Substitutions in a minibinder against Pcc1

The target is the transcription factor Pcc1 from Caldisphaera.

Target sequence: MMEVNFKICSNDKIDPLYKSLLAEVNQSSPKKGKVRVELNDNCINLFISSNTLSGLRAISNSYLNLIYAIINSLSV

Starting binder sequence: MEIKVVTDKELIERVKKLQPMMLIILEMGGIKAESEEDKKKIQKILKEQRDELVEKFAKKAEIVALATDDKENLKSLFEFPSGNALILMYPN

All structures and outcomes here are computed predictions, untested by experiment.

1. The binder substitutions M21A and S76A improve predicted binding over the starting design, and this mutant becomes the current lead. Loop residue Met21 only grazes target Asn11, whereas Ala21 hydrogen-bonds to it through the backbone, and neighbouring Met22 gains contact with target Asp12 and Leu74. The smaller side chain may let the loop settle, although a contribution from strand position 76, outside the interface, cannot be excluded.

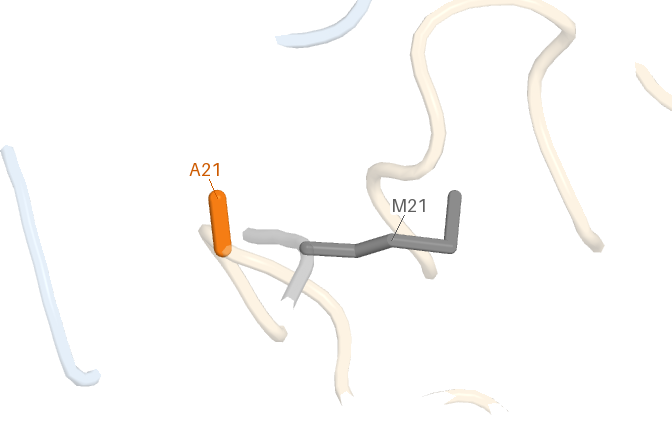
M21A, with the old side chain gray and the new one orange; target residues, otherwise blue, are too distant to be drawn. Each close-up shows one of several predicted models, with close polar atoms joined by dashes; some don't hold up in repeat predictions, and the text doesn't count them.

2. With M22I, L26H and K60R, predicted binding is greatly reduced. Binder Ile22 meets target Ser10 in place of Asp12, Lys13, Leu74 and Ser75, and helix residue Arg60 reaches target Asn72. On the binder's pairing strand, polar His26 exchanges leucine's contact with target Ile8 for Phe6. Backbone bonds to target Asn5 and Asn11 disappear, suggesting a loosened strand.

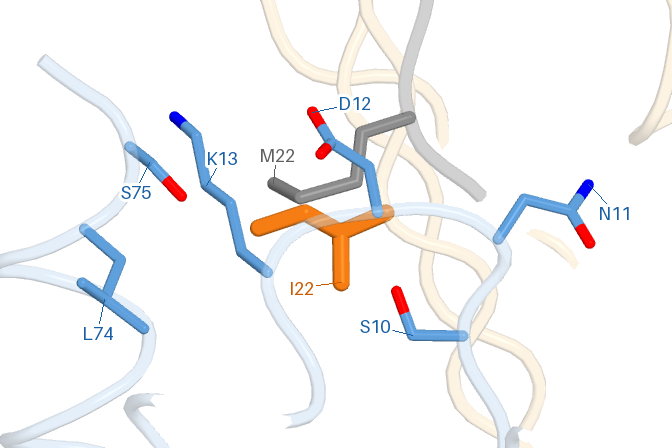
M22I, with target Ser10 to Lys13, Leu74 and Ser75.

3. The mutant carrying M22K and G29T underperforms the current lead by a wide margin in silico. Binder Lys22 keeps only the contact with target Asp12, while loop residue Thr29 preserves the backbone bond to target Asn5. Binder Phe80 and Ser82 lose their hold on target Ser75, which may contribute.

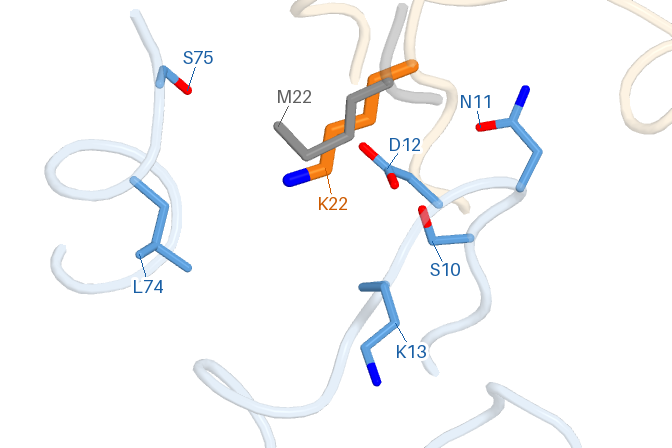
M22K, with target Asp12, Lys13 and nearby residues.

4. L23Y, M28Y and L46T together reduce predicted binding. On the binder strand, Tyr23 keeps its backbone bonds and adds packing against target Asn11, while Tyr28 reaches target Val4 as well as Phe6. In the binder helix, Thr46 largely gives up leucine's contacts with those two hydrophobic residues; a short, polar side chain probably covers them poorly.

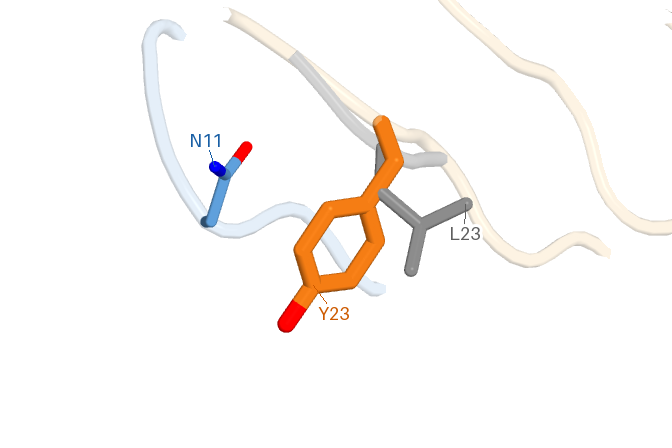
L23Y beside target Asn11.

5. Predicted binding is sharply reduced by A21P, M22I and P91K. Binder Pro21, which has no amide hydrogen and restricts the loop, loses the backbone bond to target Asn11, and Ile22 retains only target Lys13. Several contacts with target Ser75 also go. Binder position 91 stays clear of the target, so the altered loop at 21 and 22 is the likelier cause.

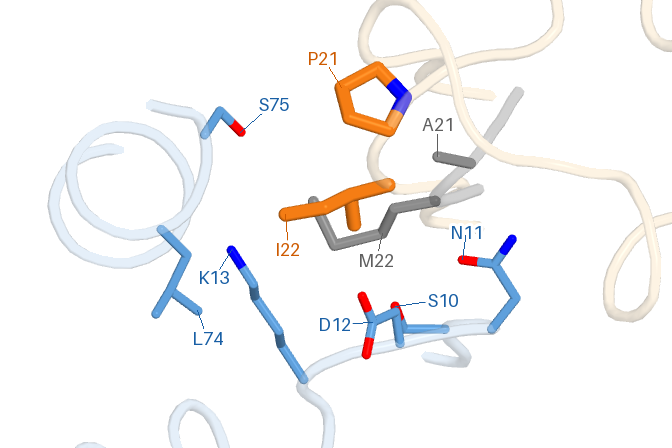
M22I and A21P, with target Ser10 to Lys13, Leu74 and Ser75.

6. A mutant combining A21G, M22E and G30E underperforms in silico. Binder Gly21 loses the bond to target Asn11, while loop residue Glu30 gains a backbone bond to target Asn5. Binder Glu22 hydrogen-bonds to target Ser10 and the adjoining backbone but sits near the negative charge of target Asp12. Repulsion and a more flexible loop may outweigh the new bonds.

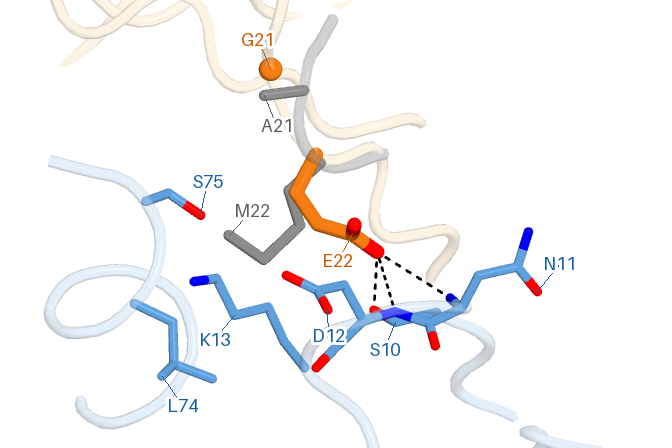
M22E and A21G, with target Ser10, Asn11, Asp12 and nearby residues.

7. M22K, I45D and Q49E leave predicted binding much reduced. Binder Lys22 brings a like charge close to target Lys13. In the binder helix, Asp45 lies against target Leu53 instead of Arg57, and Glu49 trades hydrogen bonds with target Ser60 and Asn61 for a salt bridge to Arg57. That ion pair apparently fails to offset the other changes.

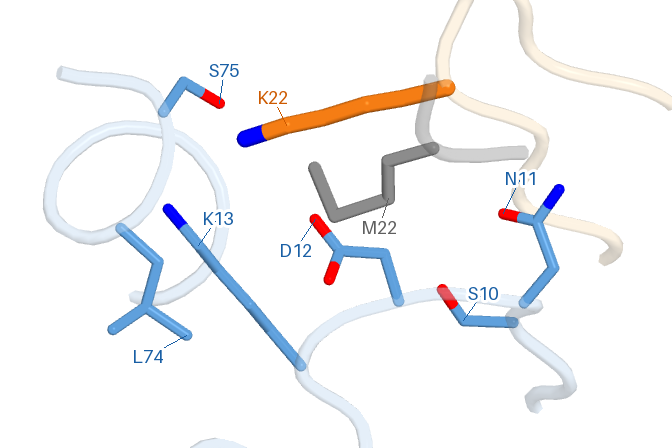
M22K, with target Ser10 to Lys13, Leu74 and Ser75.

8. Pairing G30E with Q49E reduces predicted binding. Binder Glu30 again bonds to the backbone of target Asn5, while Glu49 keeps the hydrogen bond to target Ser60 but loses the one to Asn61 and the packing against Leu64. Glutamine can both donate and accept hydrogen bonds and may suit this site better than a carboxylate, though neither substitution is tested alone.

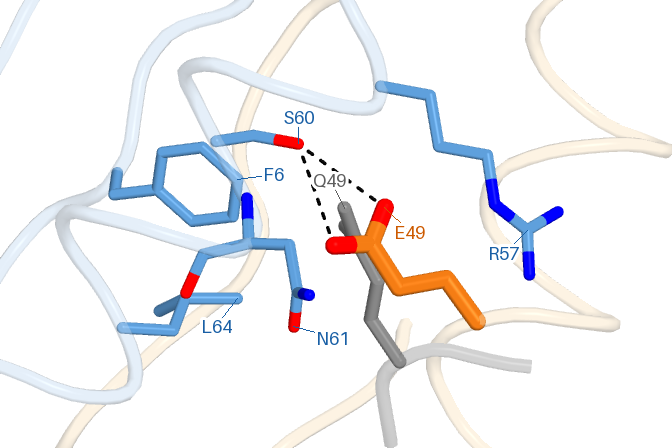
Q49E, with target Phe6, Arg57, Ser60, Asn61 and Leu64.

9. The M22P, G30E and Q49F mutant strongly underperforms in silico. Binder Pro22 merely brushes the target loop, and Glu30 makes its backbone bond to target Asn5. Binder Phe49 spreads across target Arg57, Ser60, Asn61 and Leu64, but its ring cannot replace glutamine's hydrogen bonds, a plausible source of the decline.

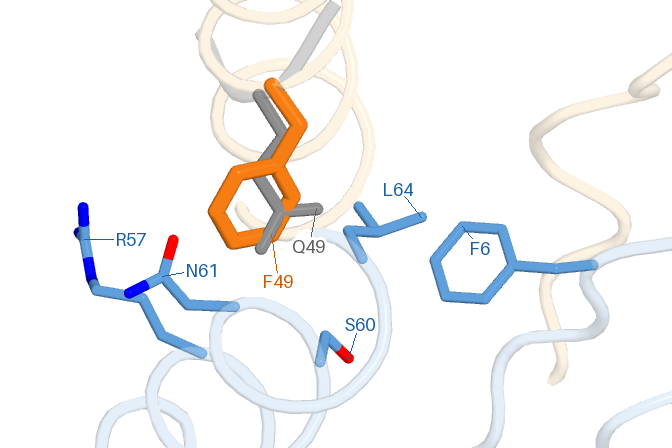
Q49F, with target Phe6, Arg57, Ser60, Asn61 and Leu64.

10. Predicted binding is essentially unchanged by K32Q and D38L, and the current lead stays. Binder loop residue Gln32 loses lysine's salt bridge to target Glu3 but keeps the backbone bond. Helix residue Leu38 retains contact with target Met2 and adds Leu53. Either the salt bridge matters little or the added packing compensates.

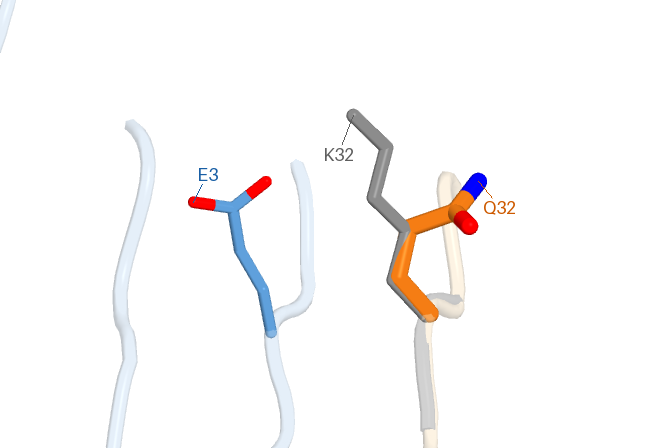
K32Q beside target Glu3.

11. With A33F, K41F and F80T, the mutant underperforms markedly in silico. The new binder rings add little: loop residue Phe33 hardly reaches target Met2, and helix residue Phe41 meets target Leu53 as lysine does. Strand residue Thr80 nearly loses phenylalanine's contact with target Ser75, and binder Leu46 leaves target Val4 and Phe6. Lost packing in both regions may explain the result.

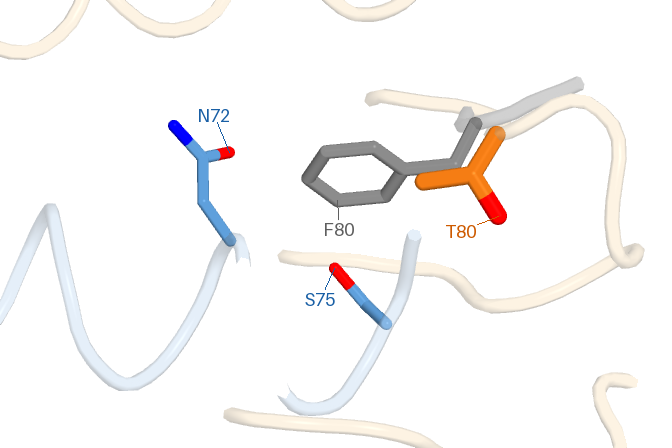
F80T, with target Asn72 and Ser75.

12. I31H and K56F leave predicted binding about the same and are not kept. Binder loop residue His31 gains packing against target Val4, while helix residue Phe56 still rests on target Tyr68 but lacks lysine's hydrogen bond to Asn65. The salt bridge from binder Lys32 to target Glu3 also goes, again without evident net cost.

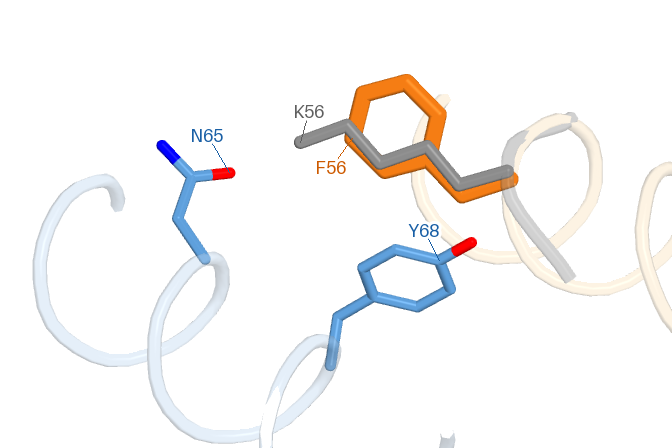
K56F, with target Asn65 and Tyr68.

13. The Q43E and A65G mutant roughly matches the current lead in silico and does not replace it. Neither binder position, 43 in the helix or 65 in a strand, has a lasting target contact before or after, consistent with the neutral outcome.

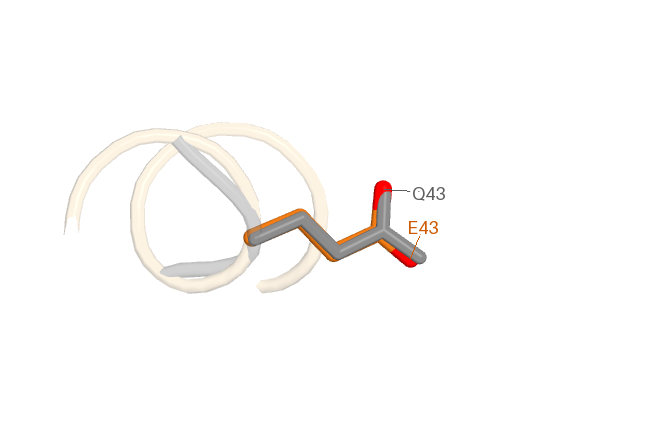
Q43E, with no target residue near enough to draw.

14. M28R, G30A and I31S greatly reduce predicted binding. Binder Met28 packs against target Phe6, whereas Arg28 only skims target Asn5; loop residues Ala30 and Ser31 have only marginal contact with target Glu3. A charge probably suits this hydrophobic spot poorly, although losing the flexibility of binder Gly30 could also matter.

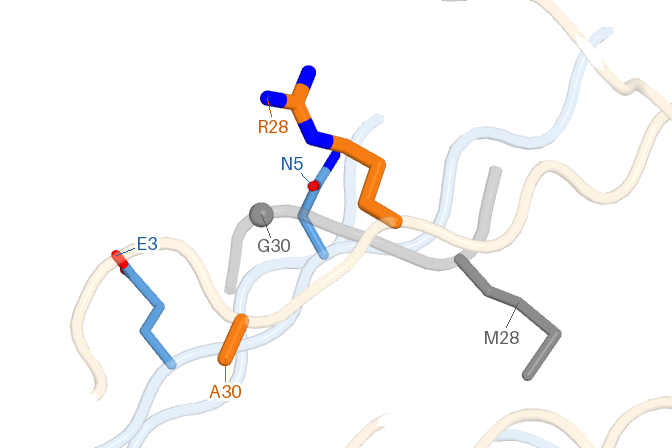
M28R and G30A, with the old binder laid onto the new pose beside target Glu3 and Asn5.

15. The mutant with M22E, G29S and N84S underperforms in silico. Binder Glu22 again bonds to target Ser10 while approaching the like charge of Asp12. Binder Ser29 loses the backbone bond to target Asn5, and strand residue Ser84 touches target Ser75 without asparagine's hydrogen bond. Binder Leu23 also loses backbone bonds, suggesting that the pairing frays at both ends.

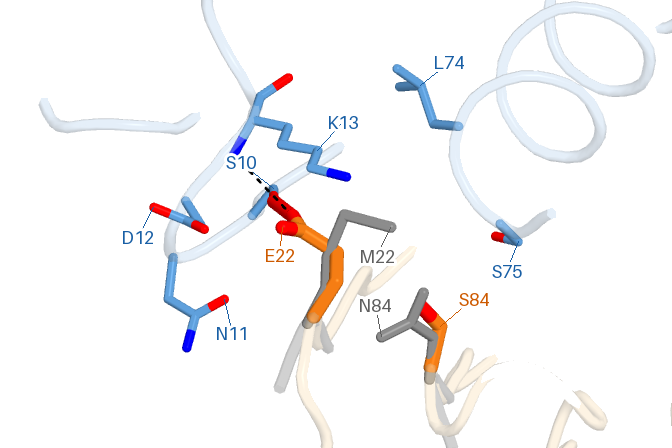
M22E and N84S, with target Ser10 to Lys13, Leu74 and Ser75.

16. Predicted binding is heavily reduced with M22L, L23A and F57E. Binder Leu22 keeps contact with target Asp12 and Leu74, and Ala23 preserves its backbone bonds. In the binder helix, Phe57 covers target Tyr68 and Ile71, whereas Glu57 hydrogen-bonds to the tyrosine and abandons the isoleucine. Placing a charge on this nonpolar surface is probably costly.

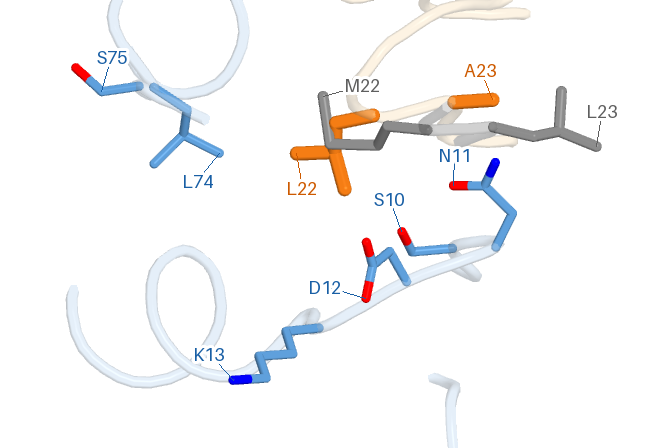
M22L and L23A, with target Asn11, Asp12, Leu74 and nearby residues.

17. The mutant carrying M22P, I63E and P91K outperforms the current lead in silico and takes its place. Binder Pro22 gives up methionine's packing and only grazes target Asp12, while strand residue Glu63 and loop residue Lys91 remain off the interface. Elsewhere, binder Leu53 gains contact with target Tyr68, and binder Lys60 with target Val76. Methionine's contacts thus appear dispensable. Proline may steady the loop, but it also occurs in mutant 9 and cannot be credited alone.

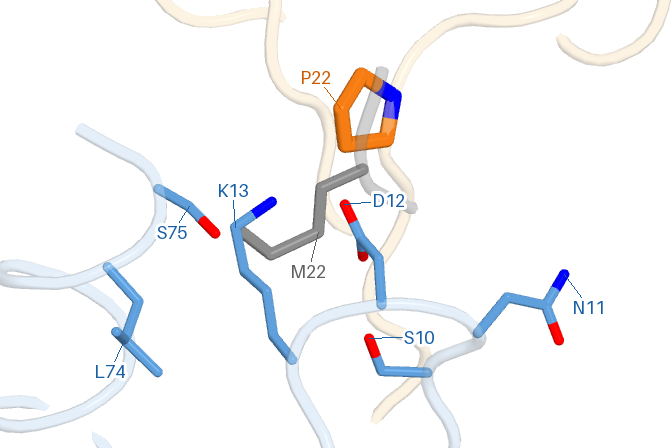
M22P, with target Ser10 to Lys13, Leu74 and Ser75.

18. A85S, M89T and Y90L improve predicted binding, and all are carried into the current lead. These binder strand positions have no persistent target contact before or after, and binder Glu34 loses a hydrogen bond to the backbone of target Met1. The contacts do not explain the gain.

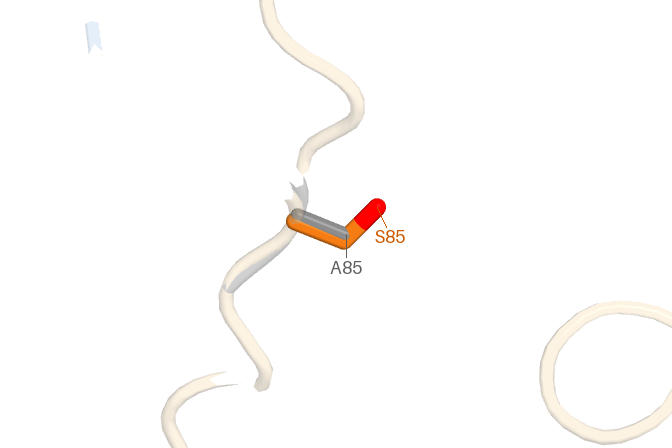
A85S, with no target residue near enough to draw.

19. With L23M, F57D and F80L, the mutant underperforms severely in silico. Binder Met23 keeps its backbone bonds to target Asn11 but loses that to Ser10. Binder Asp57 hydrogen-bonds to target Tyr68 and loses Ile71, while Leu80 withdraws from target Ser75 and Val76. The parallel with mutant 16 suggests that an acid is a poor substitute for binder Phe57, though the loss of Phe80 may share the blame.

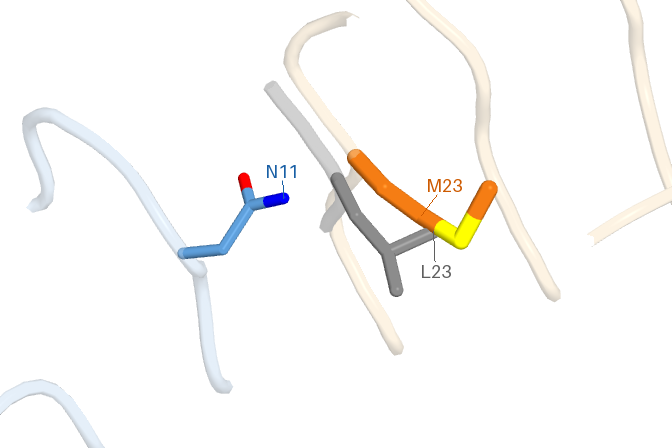
L23M beside target Asn11.

The best design overall is mutant 18, which carries M21A, M22P, I63E, S76A, A85S, M89T, Y90L and P91K. It far outperforms the starting design in silico, and its interface is predicted with confidence.

Final binder sequence: MEIKVVTDKELIERVKKLQPAPLIILEMGGIKAESEEDKKKIQKILKEQRDELVEKFAKKAEEVALATDDKENLKALFEFPSGNSLILTLKN

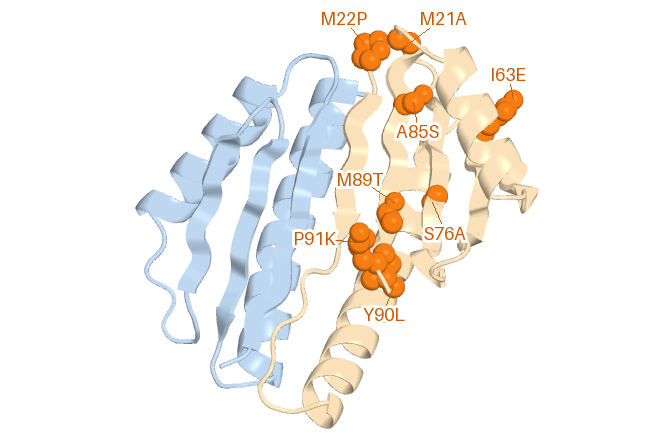
The final complex, with the target pale blue, the binder pale orange and side chains that differ from the start as orange spheres.

The predictions favor a binder that pairs with the target's strand and covers the adjacent helix. Binder Leu23, Ile25, Glu27, Gly29 and Lys32 make backbone bonds to target Asn11, Cys9, Lys7, Asn5 and Glu3, respectively. Nonpolar side chains supply the packing: binder Leu26 against target Ile8, Met28 against target Phe6 and Leu64, Leu46 against target Val4 and Phe6, Phe57 against target Tyr68 and Ile71, and Phe80 against target Ser75 and Val76.

Neutral polar groups appear preferred where binder Gln49 meets target Ser60 and Asn61, and where binder Ser82 and Asn84 meet the backbone of target Ser75. The favored binder loop has alanine at 21 and accommodates proline at 22, while the Lys32 salt bridge seems optional. Because every mutant combines substitutions, the cautions are inferences: the predictions disfavor charges at binder positions 22, 28 and 57, glutamate or phenylalanine at 49, smaller side chains at 46 and 80, and changes that loosen both ends of the strand pairing.